# Replacements in a nanobody against Drosophila acylphosphatase

The nanobody covers a patch of Drosophila acylphosphatase where a helix lies beside a β-strand, a surface rich in charged and hydroxyl-bearing side chains. All structures and binding outcomes described here come from computation, not measurement.

Target sequence: MGIPDIRLLVTLDFEVYGHVQGLNLTKDTRDRCTKAGITGWVKNSKQGTIVGKMQGPKEEVDKMITWLSTEGSPGCQIDRCEVRNQGNLSRLDYKDFAIRF

Starting nanobody: QVQLVESGGGSVQAGGSLRLSCAASGSSVSLLNVGWYRQAPGKQRELVAAIISNGSTWYADFVKGRFTISRDNAKNTVYLQMNSLKPEDTAVYYCKASYSKRVPPGQPYVYWGQGTQVTVSS

Co-folded model of the target and the binder:
């Protein structure tokens, strides 16, 4: 019998700059994170950016950051994706991934 | 300050290959999200391929399988290997970089090279 594979869990805050609001980016981020087992939240900021927190398996979080740094939702023009407060976790702090106001 | 210098453009016949280089200075390329963009006459600039600081890569659907982006940290350079070139690939190609973490005070958030022309003739 093999030992269950224990995934490395990470946490980070992110902010996406560019033409990124009004284009379903928050909805698409939630949907993608939910499918990938990533918990946290995302919202539109008053500064015109998308901000949030992701917690989950490192591989899946890295894929999300790649998407937010490059493609985004249809019509988005991503200038940059800033990552802050990255670290490891022993357990997730959230039960789901939600859009916040 | 980050500076980006593109090279490797030129003219080739359809089916040919070119390798573009984006040499960075002023920061380690490993701290940057780097993308190759292209702009054909009368069109908007579009992202072709990117390598982000964590080493992950991304490719646009129209170049999947023909182009490869890579990074050489020792030479502080990002490459775009372009194979099986088509006339539709004719454009000015630009290297763009941005920090994946907070920018230093007084630095621009995004850096662009001057571009290099790629021309693919039938």
């Amino acid at each position: 019998m093999g030992i269950p594979d224990i995934r490395l869990l990470v946490t980070l805050d992110f902010e996406v700059y560019g033409h990124v609001q009004g284009l379903n980016l928050t909805k698409d981020t939630r949907d993608r994170c939910t499918k990938a087992g990533i918990t946290g939240w995302v919202k539109n900021s008053k500064q015109g950016t998308i901000v949030g927190k992701m917690q989950g398996p490192k591989e899946e979080v890295d894929k999300m950051i790649t998407w937010l740094s490059t493609e985004g939702s249809p019509g988005c023009q991503i200038d940059r994706c800033e990552v802050r407060n990255q670290g490891n976790l022993s357990r997730l702090d959230y039960k789901d991934f939600a859009i916040r106001f | 300050q980050v500076q980006l210098v593109e090279s490797g453009g030129g003219s080739v016949q359809a089916g040919g290959s070119l390798r573009l280089s984006c040499a960075a200075s002023g920061s380690s390329v490993s701290l940057l999200n780097v993308g190759w963009y292209r702009q054909a006459p009368g069109k908007q600039r579009e992202l072709v391929a990117a390598i982000i600081s964590n080493g992950s890569t991304w490719y646009a659907d129209f170049v999947k399988g023909r182009f490869t982006i890579s990074r050489d940290n020792a030479k502080n350079t990002v490459y775009l290997q372009m194979n099986s070139l088509k006339p539709e690939d004719t454009a000015v190609y630009y290297c763009k970089a941005s920090y994946s973490k907070r920018v230093p005070p007084g630095q621009p958030y995004v850096y662009w090279g001057q571009g290099t022309q790629v021309t693919v003739s039938s």

Numbering is sequential along each chain and follows no antibody scheme. On the target, the helical part of the patch spans Asp62 to Glu71 and the strand spans Ile78 to Val83. The nanobody's CDR2 faces the helix, and its CDR3 follows the strand. Each variant is made from, and compared with, the working design, meaning the best so far. Replaced residues always belong to the nanobody.

## Asparagine in place of Ser56, serine in place of Gln107, proline in place of Tyr109

Ser56 in CDR2 rests against target Thr66. In CDR3, Gln107 has no lasting contact and Tyr109 lies on target Arg80. With all three replaced, predicted affinity rises, and this variant becomes the working design.

Asn56 keeps the packing and adds a hydrogen bond to Thr66, while Pro109 still meets Arg80 and Ser107 stays clear of the target. The longer reach of the amide may help, as may proline's stiffening of the loop, but their contributions cannot be separated.

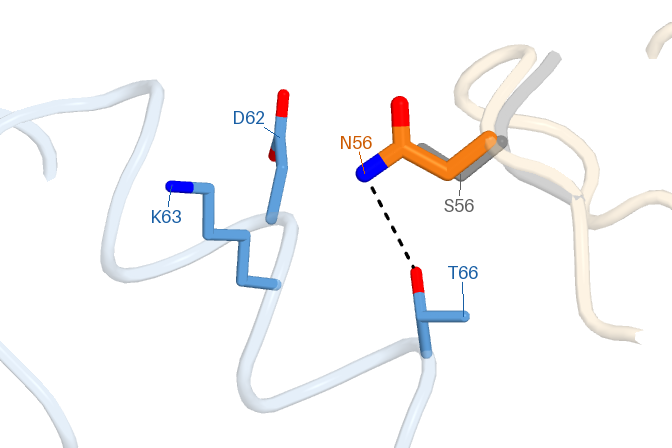
Asparagine in place of Ser56 near target Asp62, Lys63 and Thr66, with the old side chain gray, the new one orange and target residues blue. These views use one predicted model apiece and draw its polar contacts as dashes; only those that persist from model to model count as bonds in the text.

## Valine in place of Ser100

Ser100 in CDR3 hydrogen-bonds to target Val83, backbone to backbone. Valine raises predicted affinity and is carried forward.

The backbone bond persists, and the side chain now packs against Val83. Nanobody Arg102 also gains a salt bridge to target Glu82, though it nears the like-charged Arg84. Valine probably suits the site because it favors an extended backbone and offers a compact nonpolar surface.

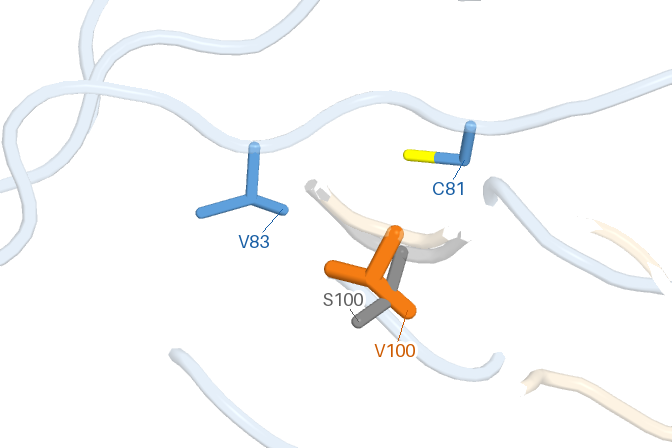
Valine in place of Ser100, with target Cys81 and Val83.

## Arginine in place of Ser98

Ser98 in CDR3 sits against target Arg80. With arginine here, predicted affinity falls sharply.

No reliable binding arrangement emerges, so the new contacts are unknown. A long, positive side chain would plausibly crowd and repel Arg80.

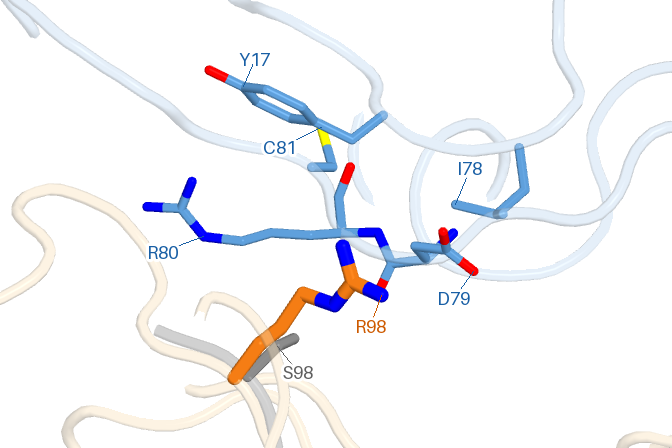
Arginine in place of Ser98, overlaid on the working design's pose, with target Tyr17, Ile78, Asp79, Arg80 and Cys81.

## Asparagine in place of Val103

Val103 in CDR3 only grazes target Arg80. The replacement lowers predicted affinity and is set aside.

Asn103 is equally peripheral, but nanobody Pro109 leaves Arg80 and Arg102 loses its salt bridge to target Glu82, while nanobody Val110 settles against target Asp79. These shifts suggest that valine acts through the shape of the loop.

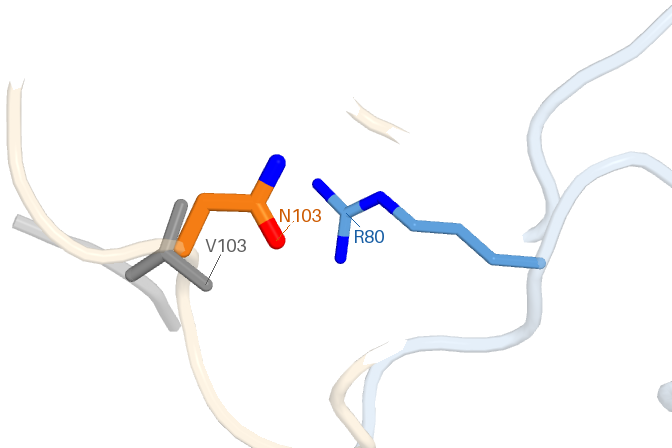
Asparagine in place of Val103, with target Arg80.

## Phenylalanine in place of Val100

Val100 packs on target Val83 and bonds to its backbone. Predicted affinity falls steeply with phenylalanine.

The ring reaches target Ile65 as well as Val83, and the backbone bond survives, but nanobody Asn54 loses contact with target Asp62. The added bulk may push CDR2 away from the helix, costing more than the extra nonpolar contact provides.

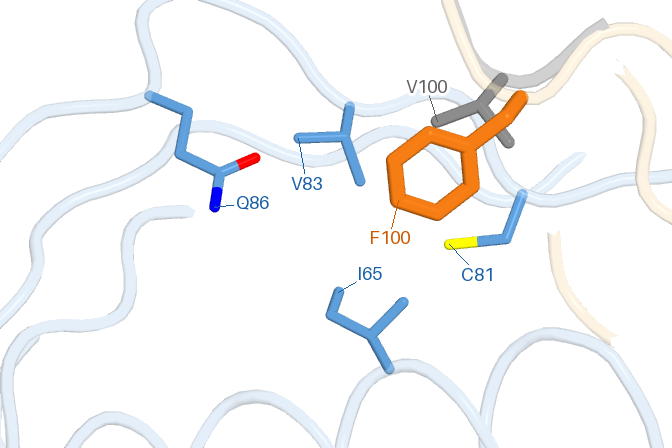
Phenylalanine in place of Val100, with target Ile65, Cys81, Val83 and Gln86.

## Lysine in place of Trp58, phenylalanine in place of Ser98, isoleucine in place of Val100

Trp58 in CDR2 covers target Thr70 and Glu71 and hydrogen-bonds to the latter. Ser98 touches target Arg80, and Val100 pairs with target Val83. Together, the replacements bring a large fall in predicted affinity.

Lys58 forms a salt bridge with Glu71, Phe98 extends to target Cys81, and Ile100 reaches target Ile65. CDR3 makes further new contacts, but the nanobody's Asn54 leaves target Asp62 and its Arg102 loses the bridge to target Glu82. Crowding or the loss of tryptophan's broad face could be responsible; no single replacement can be blamed.

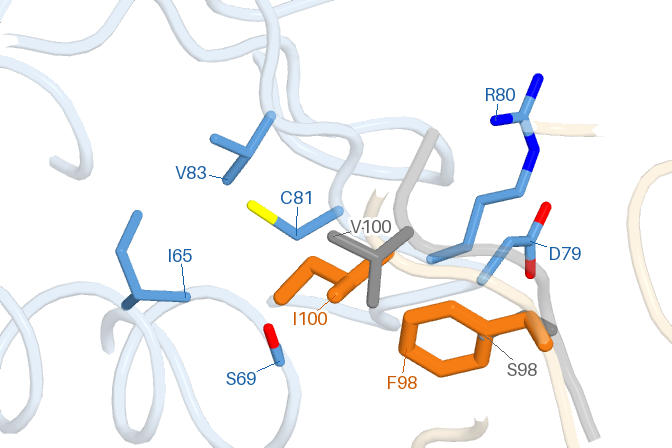
Isoleucine in place of Val100 and phenylalanine in place of Ser98, with target Ile65, Ser69, Asp79, Arg80, Cys81 and Val83.

## Glutamate in place of Tyr99

Tyr99 in CDR3 hydrogen-bonds through its backbone to target Arg80. The glutamate variant falls far below the working design in predicted affinity.

It has no dependable modelled pose, despite the prospect of pairing opposite charges. Because glutamate could make the same backbone bond, the aromatic ring may be needed to support the loop.

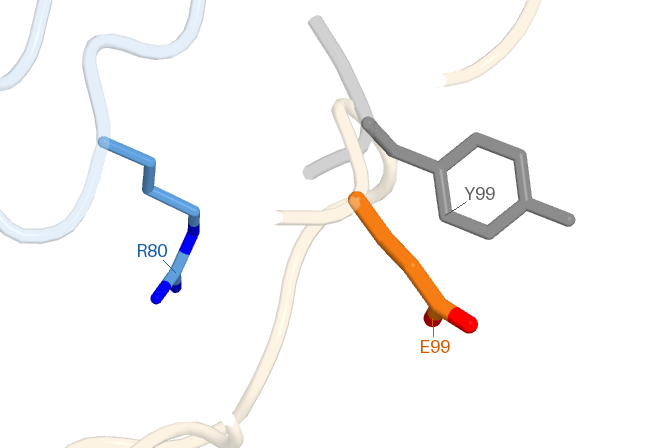
Glutamate in place of Tyr99, with target Arg80.

## Asparagine in place of Ile52

Ile52 in CDR2 packs against Thr66 on the target helix. Asparagine causes predicted affinity to fall markedly.

The complex can no longer be modelled with confidence. Isoleucine likely supplies a nonpolar surface for threonine's methyl group, whereas an amide would be costly to shield from water.

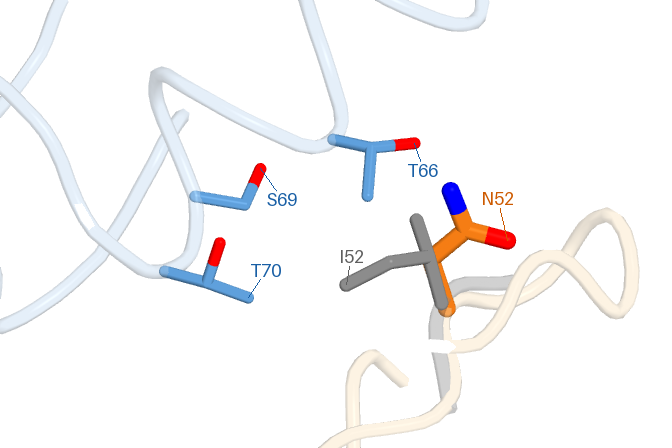
Asparagine in place of Ile52, overlaid on the working design's pose, with target Thr66, Ser69 and Thr70.

## Glycine in place of Lys101

Lys101 in CDR3 engages target Arg80 through a backbone hydrogen bond. Predicted affinity rises with glycine, which joins the working design.

The bond remains, while nanobody Arg102 gives up both its salt bridge to target Glu82 and its closeness to target Arg84. Glycine may let the loop turn more comfortably, and it removes a positive charge near Arg80. The salt bridge appears dispensable.

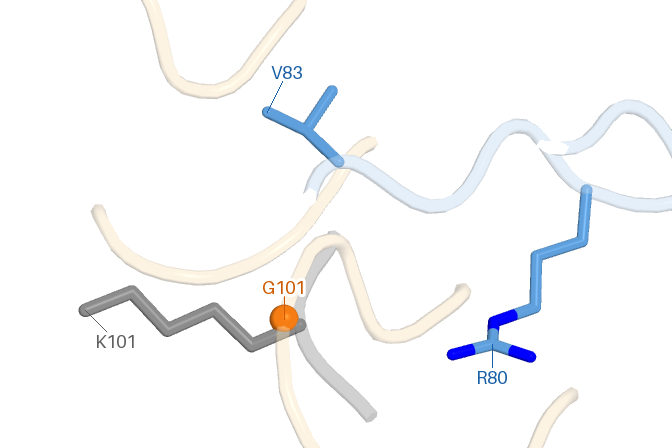
Glycine in place of Lys101, with target Arg80 and Val83.

## Aspartate in place of Ser98

Ser98 still lies against target Arg80. A large fall in predicted affinity follows its replacement by aspartate.

Asp98 touches Arg80 without forming a salt bridge, and nanobody Lys96 loses its hydrogen bond to the backbone of target Ile78. The carboxylate may distract Lys96 or be repelled by target Asp79. With both charges now tried, a small neutral residue seems the better fit.

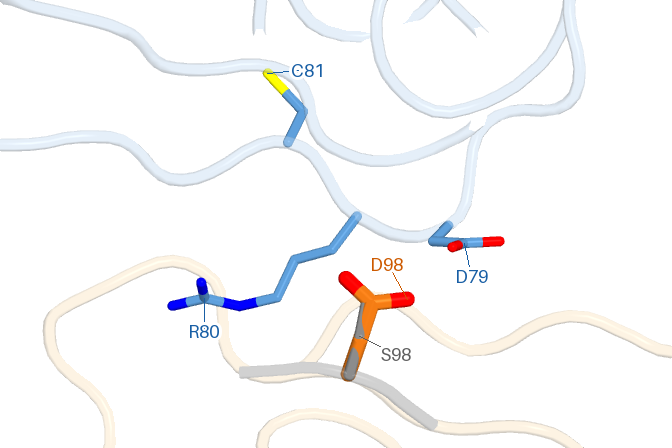
Aspartate in place of Ser98, with target Asp79, Arg80 and Cys81.

## Arginine in place of Ser98, with Gly101 present

The serine against target Arg80 is again replaced by arginine, now in a loop carrying glycine. Predicted affinity falls just as sharply in kind as before, ending far below the working design.

Again no credible pose is found. Any flexibility from Gly101 seems insufficient to accommodate a long, positive side chain.

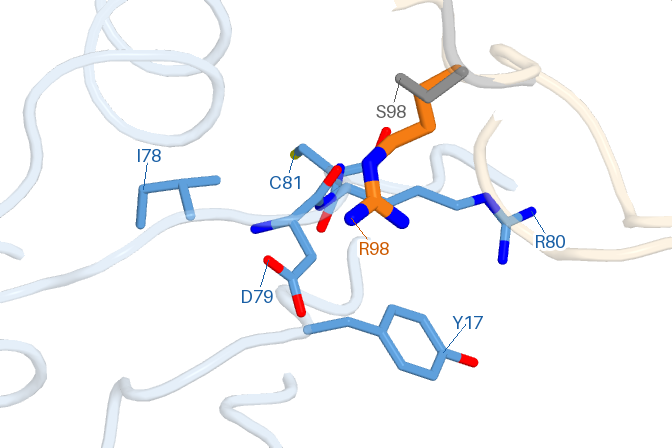
Arginine in place of Ser98, overlaid on the pose of the Gly101 working design, with target Tyr17, Ile78, Asp79, Arg80 and Cys81.

## Glutamine in place of Asn33

Asn33 in CDR1 lightly brushes target Ser69 and Cys81, where helix and strand meet. Lengthening it to glutamine makes predicted affinity fall substantially.

Gln33 gains a hydrogen bond to Ser69, but nanobody Asn56 stops packing on target Thr66. The bonds from nanobody Trp58 to target Glu71 and from nanobody Tyr99 to target Arg80 also disappear. The extra length may disturb the seating of both neighboring loops.

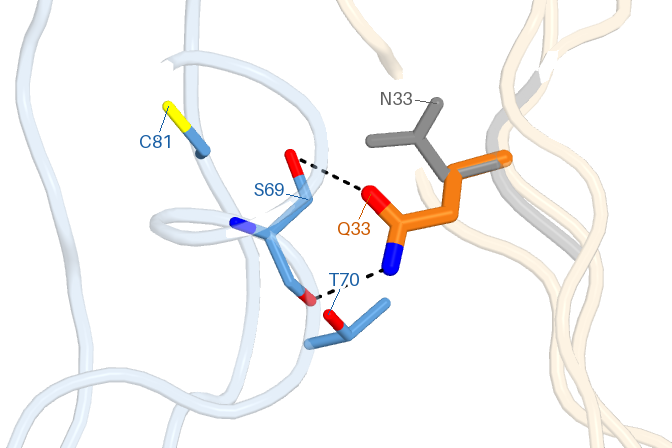
Glutamine in place of Asn33, with target Ser69, Thr70 and Cys81.

## Isoleucine in place of Gly101

The backbone of Gly101 bonds to target Arg80. Isoleucine gives a steep fall in predicted affinity.

That bond vanishes, and Ile101 only skims target Arg80, Glu82 and Val83. Nanobody Pro109 leaves Arg80, while Arg102 moves toward target Glu82 and Arg84. A β-branched residue probably restricts a backbone shape that glycine, and even unbranched lysine, can adopt.

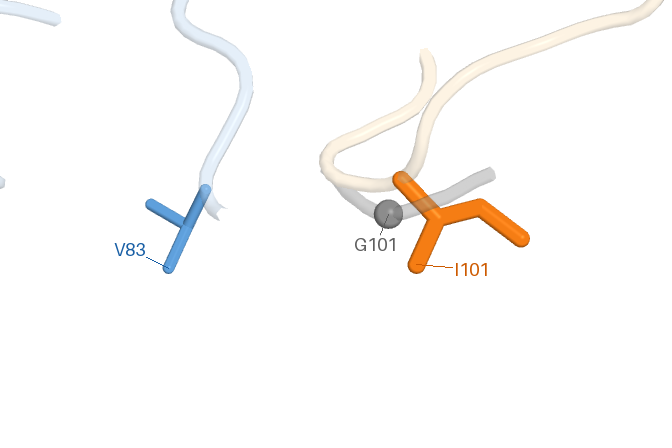
Isoleucine in place of Gly101, with target Val83.

## Aspartate in place of Asn33

Aspartate closely matches the shape of Asn33, which just reaches target Ser69 and Cys81. Predicted affinity falls by a wide margin.

Asp33 makes the same faint contacts, and nanobody Ile52 adds packing on target Ile65, so the contacts do not explain the result. An unpaired charge in the interface is one possible cause.

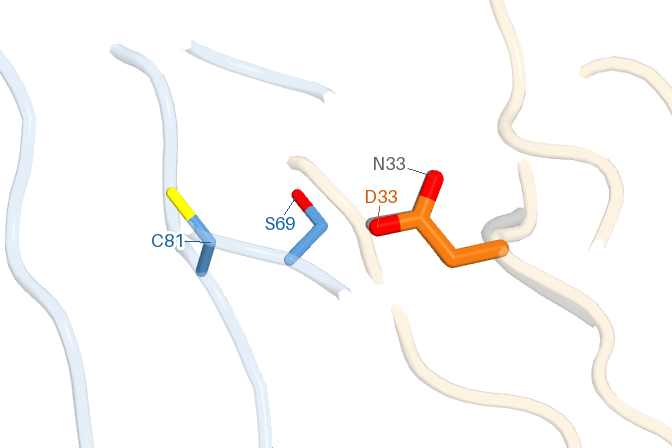
Aspartate in place of Asn33, with target Ser69 and Cys81.

## Glutamate in place of Asn56, valine in place of Tyr99, arginine in place of Gly101

Asn56 packs on and hydrogen-bonds to target Thr66, while the backbones of Tyr99 and Gly101 bond to target Arg80. For this combination, predicted affinity falls heavily.

The modelled pose is too uncertain to assign contacts. An acid near target Asp62, a missing aromatic ring and a positive charge near Arg80 could each contribute.

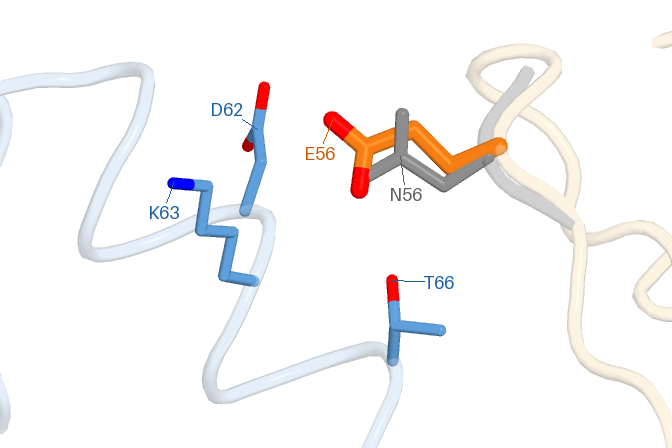
Glutamate in place of Asn56, overlaid on the working design's pose, with target Asp62, Lys63 and Thr66.

## Aspartate in place of Leu31, alanine in place of Ser53, serine in place of Val100

Neither Leu31 in CDR1 nor Ser53 in CDR2 keeps a steady hold on the target, whereas Val100 packs on target Val83. Predicted affinity is essentially unchanged, and the working design is retained.

Asp31 and Ala53 remain out of contact. Ser100 keeps the backbone bond to Val83 without the packing, and nanobody Tyr99 and Gly101 lose their bonds to target Arg80. The other replacements may compensate, or valine may matter less once Gly101 is present.

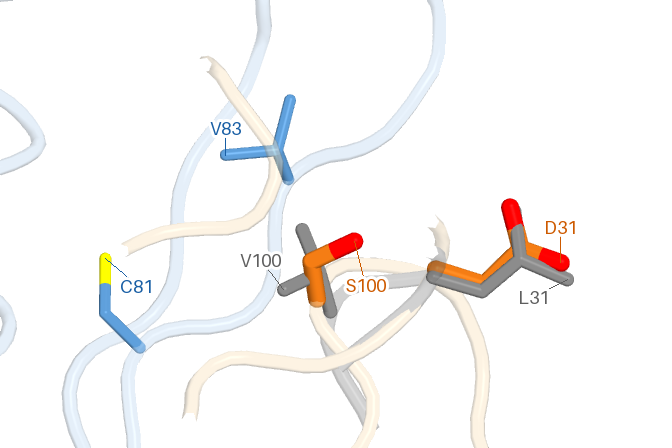
Serine in place of Val100 and aspartate in place of Leu31, with target Cys81 and Val83.

## The resulting design and the target's preferences

The best design overall carries Asn56, Val100, Gly101, Ser107 and Pro109. Its predicted affinity is far above that of the starting nanobody, and its interface is modelled with confidence.

Final nanobody: QVQLVESGGGSVQAGGSLRLSCAASGSSVSLLNVGWYRQAPGKQRELVAAIISNGNTWYADFVKGRFTISRDNAKNTVYLQMNSLKPEDTAVYYCKASYVGRVPPGSPPVYWGQGTQVTVSS

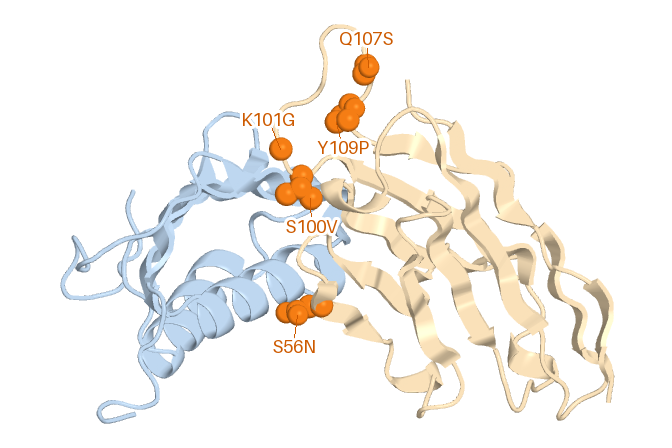
The final complex, with the target pale blue, the nanobody pale orange and side chains that differ from the start as orange spheres.

Against the target helix, the predictions favor nonpolar Ile52 at Thr66. The best design adds the neutral amide of Asn56 there and keeps Trp58 across Thr70 and Glu71, although neither position is tested alone. Nanobody Leu47 and Asn54 complete this face, touching target Thr70 and Asp62, respectively.

Along the target strand, they favor backbone hydrogen bonding: nanobody Lys96 reaches the backbones of Ile78 and Asp79, Tyr99 and Gly101 bond through their own backbones to Arg80, and Val100 pairs with Val83. The preferred nanobody side chains are small and neutral at 98, tyrosine at 99, compact at 100, absent at 101 and valine at 103, with asparagine at 33 between helix and strand.

The predictions disfavor either charge at 98, an acid at 33 or 99, extra length at 33, an amide at 52 or 103, a large ring at 100 and β-branching at 101. Overall, they favor a snug fit to helix and strand together over added contacts or salt bridges that unsettle it.